A binder for this bacterial PPC domain-containing protein had to settle on a surface of strands and loops where charged, polar and nonpolar side chains lie side by side. Covering nonpolar groups releases water and favors association, but covering polar groups is costly unless the binder replaces the hydrogen bonds they made with that water.

The target sequence was: MFYANIKNNKYLIRLERGEEVNTAIKDFCSKNSIKNAVFSGIGSIENPTLAHYKVNNRKYSEKILMGIFELTNLTGNVGICENELLVHSHISISDDQMNSFGGHLVRSTVSATAEIFLTDLGTSFLKSYNKQIGLKLWDLRPEKN

The starting design, a helical minibinder of 85 residues, was: NADEEDRRYLKNRVKTLKQAMALLRRQIAEEEAAASEGGSEEAEKAIKELKQQLRDVKEFMASIRQEAKEELPSMSPEEIEEIFQ

A model of the two together, with the target as the first chain:
């Protein structure tokens, strides 16, 4: 990967062919001591594994889409859960016929490039397991009343 | 270096697909175990779809393996085989 710090807490990141999107973001944040972040990007990916969460079952349904896709939107965040960086991303993609797909990104390989803008939030908020939803969520203070 | 970039690309593609296969195999095993306790038409359909996805990944892996042999002459057959092991 290539990157530049464009201002204190803001980064431009360019992923190369063969990098895995979530792992690359996790590794970048680890190397730069970033504990909480938000990011967005565009690019080209191949063979994504997408997921959809069902709250009633506490389970993801997962599907692999074979082929090369336009990454029309990558959006996500990074947090700390149980002393480990957790990358959470969702994507929108299109095939060569302009059909669109999307979901929670489990994994995907960069097929040409991915260009990502990442903001370090400069906080230490934690993610924790929420029993009611069954997911690891930012542990934030509820609004009173 | 183009040869290193091509090798890295192949290694990472194969790694991602191996992780997908491992997940699919686990999902199939979980569905088959649940179905043996009380099978349904929906469970059988889910297992069939998961097995089809696993076949699709295997076929793509085989196509990548063949492409590497034809298009990456700087890699020995042993190097290619190691990546797919």
């Amino acid at each position: 990967m290539f990157y530049a710090n464009i201002k204190n807490n803001k980064y431009l990141i360019r992923l190369e062919r063969g990098e895995e999107v979530n792992t690359a973001i996790k590794d970048f944040c680890s190397k730069n001591s970033i504990k909480n972040a938000v990011f967005s990007g565009i690019g080209s990916i191949e063979n994504p594994t997408l997921a959809h969460y069902k709250v009633n079952n506490r389970k993801y349904s997962e599907k692999i889409l074979m082929g090369i896709f336009e990454l029309t939107n990558l959006t996500g965040n990074v947090g700390i859960c149980e002393n480990e960086l957790l990358v959470h991303s969702h994507i929108s993609i299109s095939d060569d016929q302009m059909n669109s797909f999307g979901g929670h990104l489990v994994r995907s390989t960069v097929s040409a490039t991915a260009e990502i803008f990442l903001t370090d939030l400069g906080t230490s908020f934690l993610k924790s397991y929420n029993k009611q939803i069954g997911l690891k969520l930012w542990d934030l203070r509820p609004e009173k009343n | 270096n183009a040869d290193e970039e091509d090798r890295r690309y192949l290694k990472n593609r194969v790694k991602t697909l191996k992780q997908a296969m491992a997940l699919l195999r686990r999902q199939i095993a979980e569905e088959e175990a649940a179905a043996s306790e009380g099978g349904s038409e929906e469970a059988e359909k889910a297992i069939k779809e998961l097995k089809q996805q696993l076949r699709d990944v295997k076929e793509f892996m085989a196509s990548i393996r063949q492409e590497a042999k034809e298009e990456l002459p700087s890699m020995s057959p042993e190097e290619i085989e190691e990546i797919f092991q």

Every structure and binding outcome described here was predicted by computer, and none was measured. Each trial mutated the working design, meaning the best binder sequence found up to that point.

## Trial 1: Q19E

Q19E put a negative charge in place of Gln19, in the binder's first helix. The starting design had no reliable placement on the target, so this glutamine had no known partners. Computed binding hardly moved. The placement remained uncertain, and the mutation was dropped.

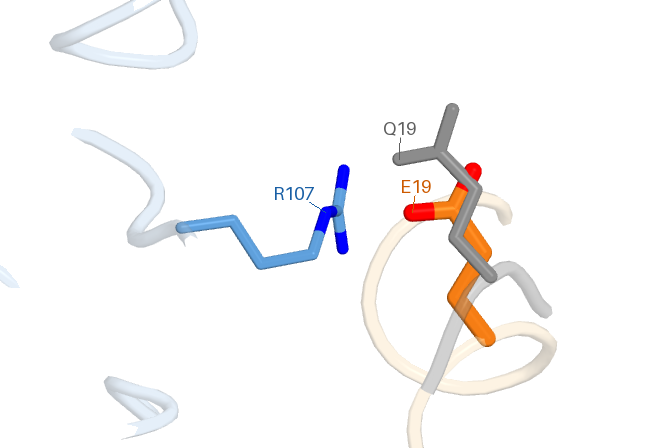
Q19E is shown near target Arg107, with the old side chain in gray, the new one in orange and target residues in blue. The close-ups each come from a single predicted structure, whose polar contacts are dashed; the discussion ignores those that don't recur across predictions.

## Trial 2: R13K

R13K exchanged one positive side chain for another in the first helix, where the contacts of binder Arg13 were likewise unknown. The variant scored below the starting design and was set aside. Lysine offers fewer hydrogen-bond donors than arginine, but without a dependable model of the complex the cause stayed open.

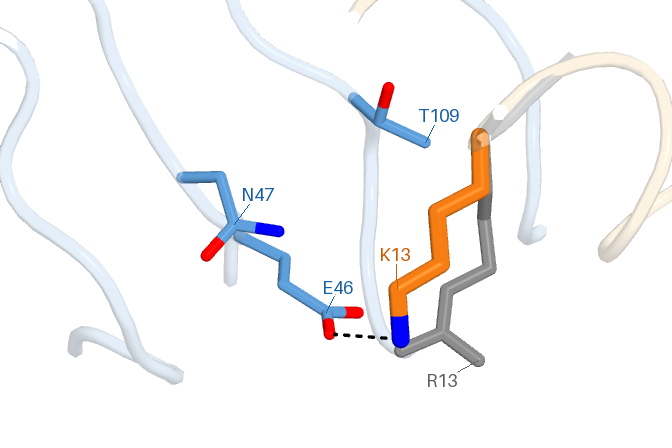
R13K is drawn with target Glu46, Asn47 and Thr109.

## Trial 3: Q19R

Q19R gave the binder a long, positive side chain in place of Gln19. It was predicted to make little difference to binding. The binder still found no definite position, and glutamine stayed.

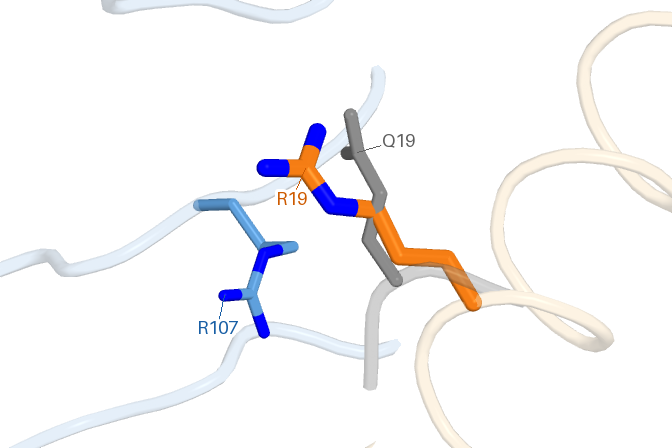
Q19R appears beside target Arg107.

## Trial 4: Q19K

Q19K replaced the same glutamine with lysine, whose charge sits on a flexible tether. This variant scored level with the starting design and was not kept. Neither sign of charge at binder position 19 had produced a credible complex.

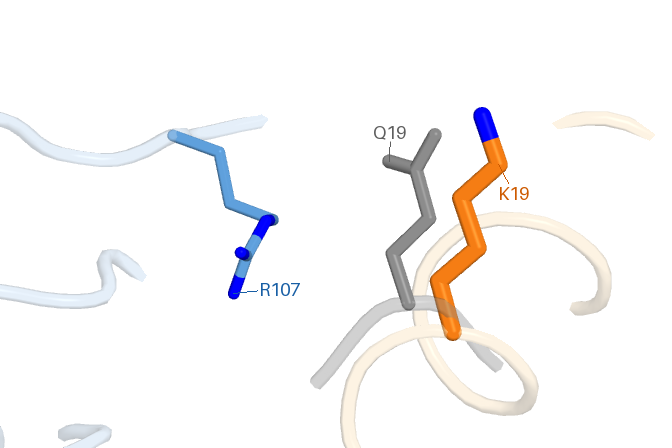
Q19K is shown with target Arg107.

## Trial 5: Q19F

Q19F substituted an aromatic ring for the amide of binder Gln19. Computed binding went up, and the variant became the working design. The binder now had a well-defined position, with Phe19 resting against target Thr49, Val106 and Arg107. A flat, nonpolar ring probably covered the carbon-rich parts of these side chains in a way that the polar alternatives could not.

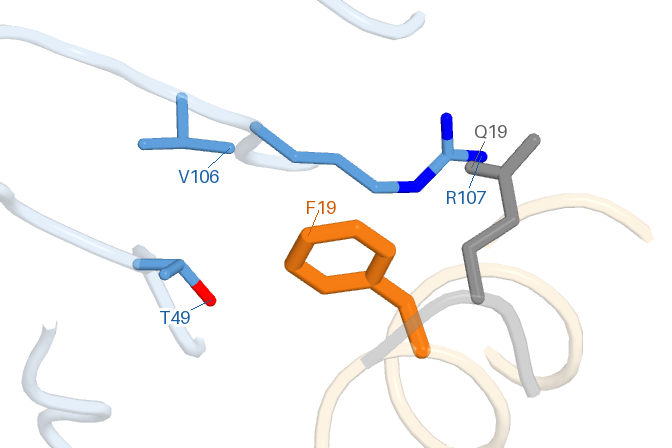
Q19F is drawn with target Thr49, Val106 and Arg107.

## Trial 6: N12D and R13G

N12D and R13G altered neighbors in the first helix. Binder Asn12 had touched target Gly18 and hydrogen-bonded to its backbone, while binder Arg13 had formed a salt bridge with target Glu46.

The pair was predicted to impair binding severely and was rejected. The binder could no longer be placed with confidence. Removing a positive charge and adding a negative one near acidic target residues may have been responsible, although the two effects could not be separated.

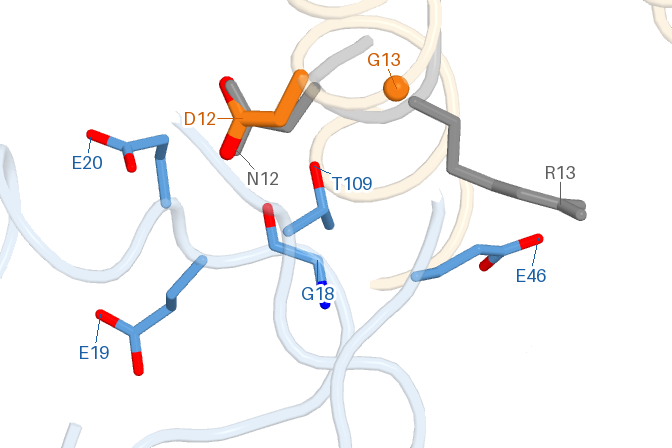
N12D and R13G are shown with target Gly18, Glu19, Glu20, Glu46 and Thr109.

## Trial 7: T16N and F60W

T16N and F60W changed both helices. Binder Thr16 had lain against target Asn47 and hydrogen-bonded to target Arg107 and Thr109. Binder Phe60, in the second helix, had touched target Met66.

Computed binding rose sharply, and both mutations were carried forward. Asn16 hydrogen-bonded to the target's Arg107 and Asn47 backbone, and leaned on its Thr109. Trp60 spread across target Glu46, Asn47, Met66 and Gly67, with a hydrogen bond to Glu46. Binder Tyr9 lost its hydrogen bonds to target Arg17 and Glu46. The broader ring and the new backbone bond were both plausible contributors.

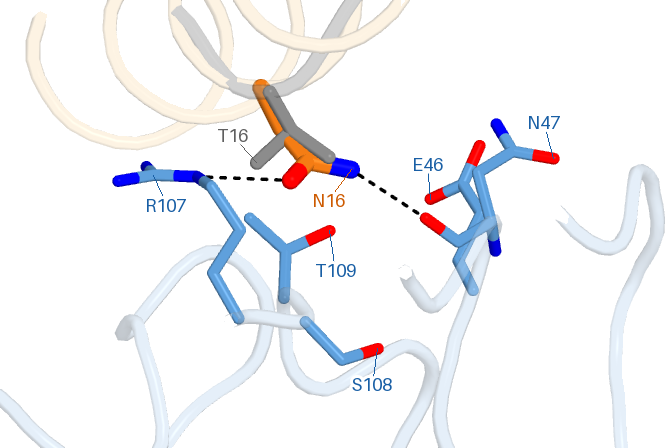
T16N is drawn with target Glu46, Asn47, Arg107, Ser108 and Thr109.

## Trial 8: W60N

W60N put a small amide where binder Trp60 had covered target Glu46, Asn47, Met66 and Gly67. The variant was expected to be a weaker binder, so tryptophan stayed. Asn60 hydrogen-bonded to target Asn47 but packed only against Met66, and binder Asp6 gained a salt bridge to target Arg17. These polar contacts apparently did not replace the large surface of the ring.

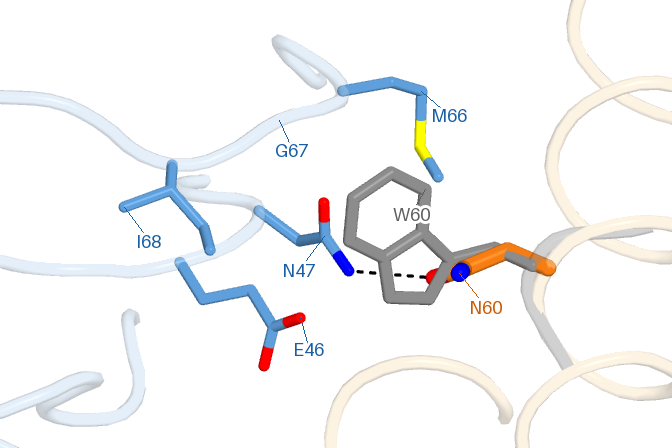
W60N appears with target Glu46, Asn47, Met66, Gly67 and Ile68.

## Trial 9: Y9L, K15E and N16G

Y9L, K15E and N16G all fell in the first helix. Binder Tyr9 had rested on target Arg17 and Gly18, binder Lys15 had grazed target Arg107, and binder Asn16 had engaged target Asn47, Arg107 and Thr109.

Computed binding was essentially unchanged, and the set was not adopted. Leu9 lay against target Gly18 and Glu19, while Glu15 and Gly16 only brushed target Arg107. Binder Trp60 lost contact with target Glu46, and binder Arg8 gained a salt bridge to target Glu19. Either the hydrogen bonds of Asn16 were dispensable or other changes offset their loss.

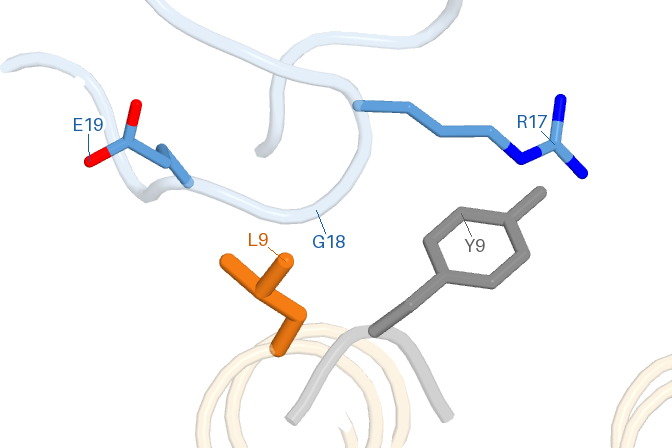
Y9L is shown with target Arg17, Gly18 and Glu19.

## Trial 10: Y9M

Y9M replaced binder Tyr9, whose ring lay on target Arg17 and Gly18, with a flexible nonpolar chain. The variant scored about the same as the working design, which was retained. Met9 touched the same target residues, suggesting that this loop did not require an aromatic partner. Binder Glu67 gained a salt bridge to target Arg17, while binder Trp60 again lost contact with target Glu46.

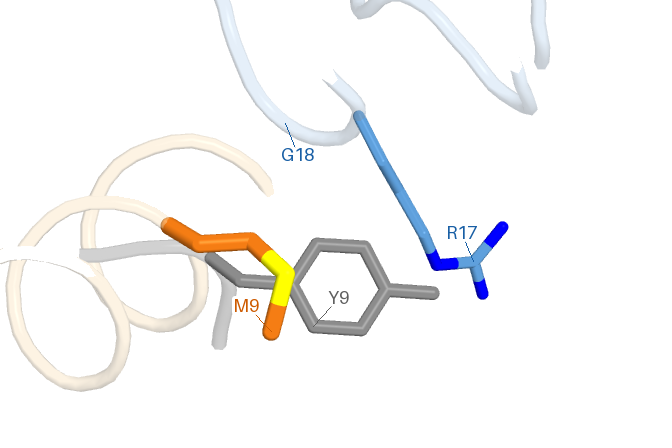
Y9M is drawn with target Arg17 and Gly18.

## Trial 11: A20L

A20L enlarged binder Ala20, a first-helix residue whose methyl group sat against target Ile64. Computed binding dropped steeply, and alanine was kept. Leu20 still touched Ile64, but binder Asn12 and Asn16 lost their hydrogen bonds to the backbone of target Gly18 and Asn47, respectively. The particular shape of leucine may have fitted poorly here and nudged the helix out of position.

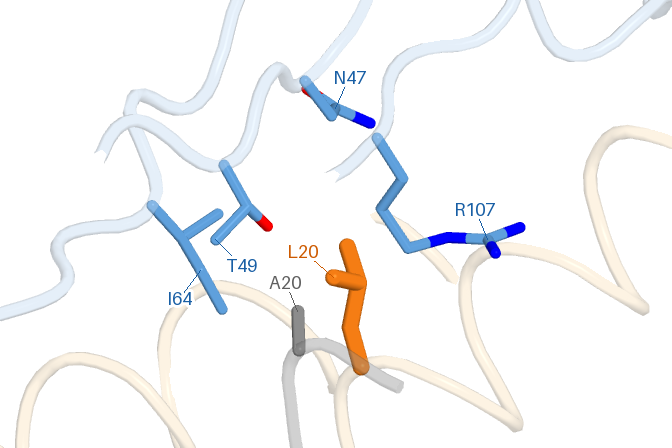
A20L appears with target Asn47, Thr49, Ile64 and Arg107.

## Trial 12: K15G, Q53T and V57A

K15G, Q53T and V57A each shortened a side chain. Binder Lys15 had skimmed target Arg107. In the second helix, Gln53 had just reached target Ile64, and Val57 had packed against target Met66.

The combination was predicted to improve binding and became the working design. Gly15 remained marginal, Thr53 lightly touched target Ile64 and Met66, and Ala57 stayed on Met66. Binder Asn16 gained packing against target Arg107, although binder Trp60 lost contact with target Glu46. Smaller side chains may have eased the fit, but no single mutation could be credited.

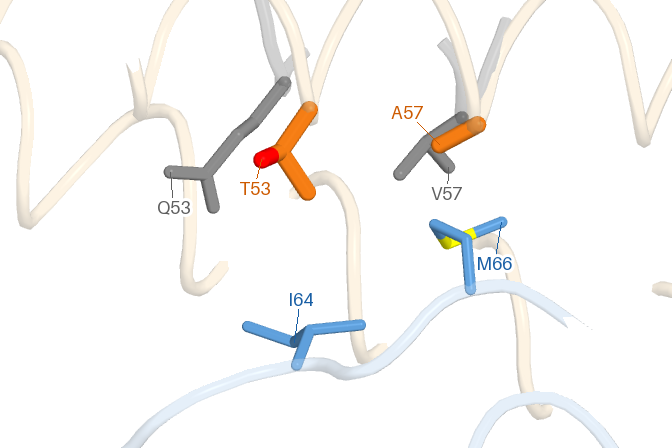
V57A and Q53T are shown with target Ile64 and Met66.

## Trial 13: Y9T, A20S and T53E

Y9T, A20S and T53E came together. Binder Tyr9 had covered target Arg17 and Gly18, binder Ala20 had met target Ile64, and binder Thr53 had brushed target Ile64 and Met66.

Computed binding went down, and all three were discarded. Thr9 hydrogen-bonded to the backbone of target Arg17, Ser20 stayed on target Ile64, and Glu53 formed a salt bridge with target Lys63. Placing polar groups near nonpolar target residues may have cost more than the new bonds returned, as may the approach of binder Arg13 to the like-charged target Arg17.

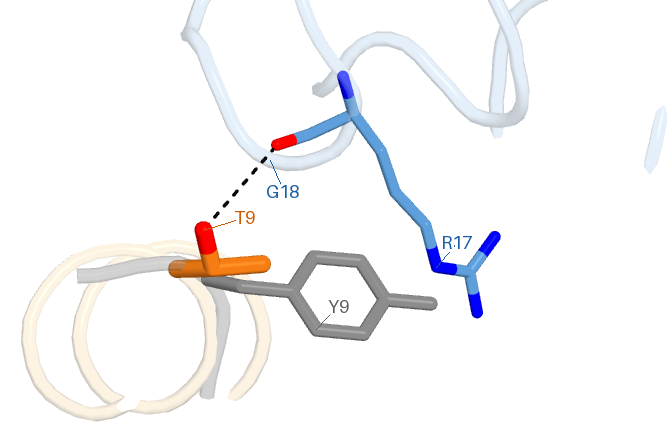
Y9T is drawn with target Arg17 and Gly18.

## Trial 14: F19Y and A20I

F19Y added a hydroxyl to binder Phe19, which had lain on target Thr49, Val106 and Arg107, and A20I enlarged binder Ala20 beside target Ile64. The pair was predicted to leave binding much as it was, and neither was kept.

Tyr19 lost contact with target Val106, while Ile20 reached target Asn47 and Met66 as well as Ile64. Isoleucine is as large as leucine, so size alone probably did not explain trial 11, although the accompanying tyrosine clouded the comparison.

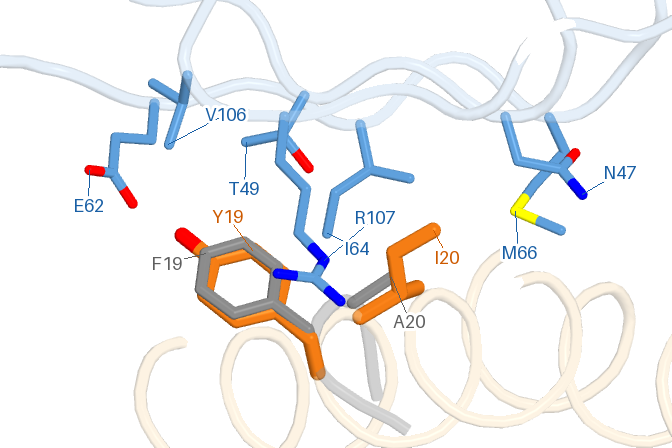
F19Y and A20I appear with target Asn47, Thr49, Glu62, Ile64, Met66, Val106 and Arg107.

## Trial 15: N12G

N12G removed the side chain of binder Asn12, which had touched target Gly18 and hydrogen-bonded to its backbone. The variant scored above the working design and replaced it.

Gly12 made only faint contact with target Gly18 and Thr109. However, binder Asn16 gained a hydrogen bond to the backbone of target Glu46, and binder Trp60 recovered its packing and hydrogen bond with that residue. Giving up one bond may have let the helices settle more favorably, despite some lost packing by binder Tyr9, Asn16 and Leu17.

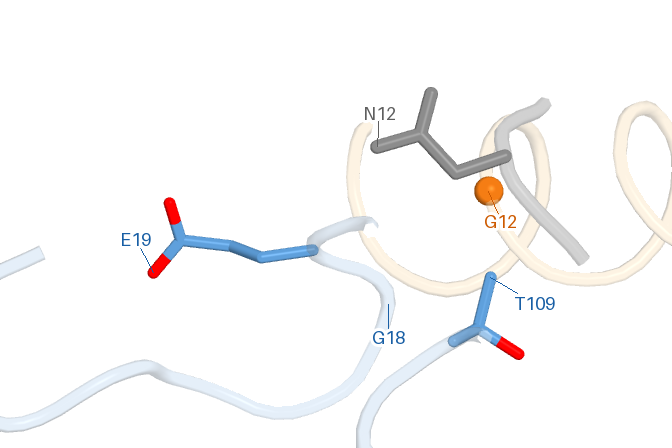
N12G is shown with target Gly18, Glu19 and Thr109.

## Trial 16: R8Y, Q27N and A57P

R8Y and Q27N changed the first helix, and A57P the second. Binder Arg8 had formed a salt bridge with target Glu16, binder Gln27 had hydrogen-bonded to the backbone of target Glu62, and binder Ala57 had touched target Met66.

The result was expected to be a weaker binder and was rejected. Tyr8 merely grazed target Gly18, and the shorter Asn27 found no lasting partner. Pro57 stayed on target Met66, but binder Trp60 lost contact with target Ile68. The missing polar bonds or helix strain from proline could each have contributed.

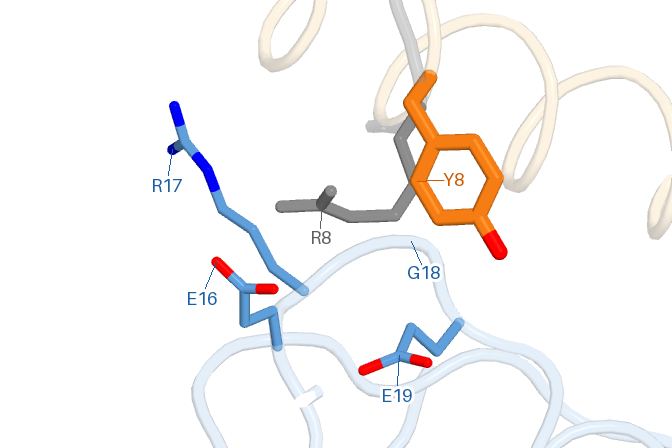
R8Y is drawn with target Glu16, Arg17, Gly18 and Glu19.

## What the target asked of a binder

The best design came from trial 15 and carried N12G, K15G, T16N, Q19F, Q53T, V57A and F60W. It scored far above the starting design and had a confidently predicted interface.

Its sequence was: NADEEDRRYLKGRVGNLKFAMALLRRQIAEEEAAASEGGSEEAEKAIKELKQTLRDAKEWMASIRQEAKEELPSMSPEEIEEIFQ

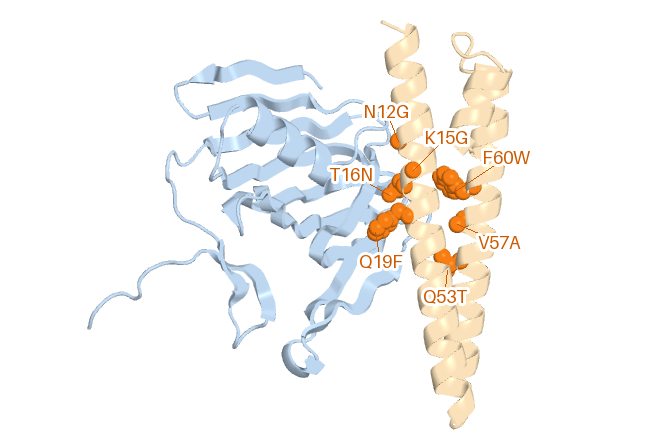
The final complex shows the target in pale blue and the binder in pale orange, with side chains that differ from the start as orange spheres.

The predictions favored two aromatic anchors on the binder: Phe19 against target Thr49, Val106 and Arg107, and Trp60 across target Glu46, Asn47 and Met66 to Ile68. Nonpolar binder residues Ala20, Leu23 and Leu24 covered target Ile64, and Ala57 met target Met66.

Around this core, the modelled interface paired binder Arg13 with target Glu46 and binder Arg8 with target Glu16. Binder Asn16 and Gln27 offered amides to the target backbone, though neither was tested alone. Glycine was favored at binder position 12 and, as a group, shorter side chains at 15, 53 and 57, while position 9 tolerated methionine.

The predictions argued against leucine at binder position 20, a small amide at 60, lysine at 13, and the pairing of Asp12 with Gly13. Charged residues at 19 offered no computed gain, and new hydrogen bonds or salt bridges were not in themselves a sign of better predicted binding.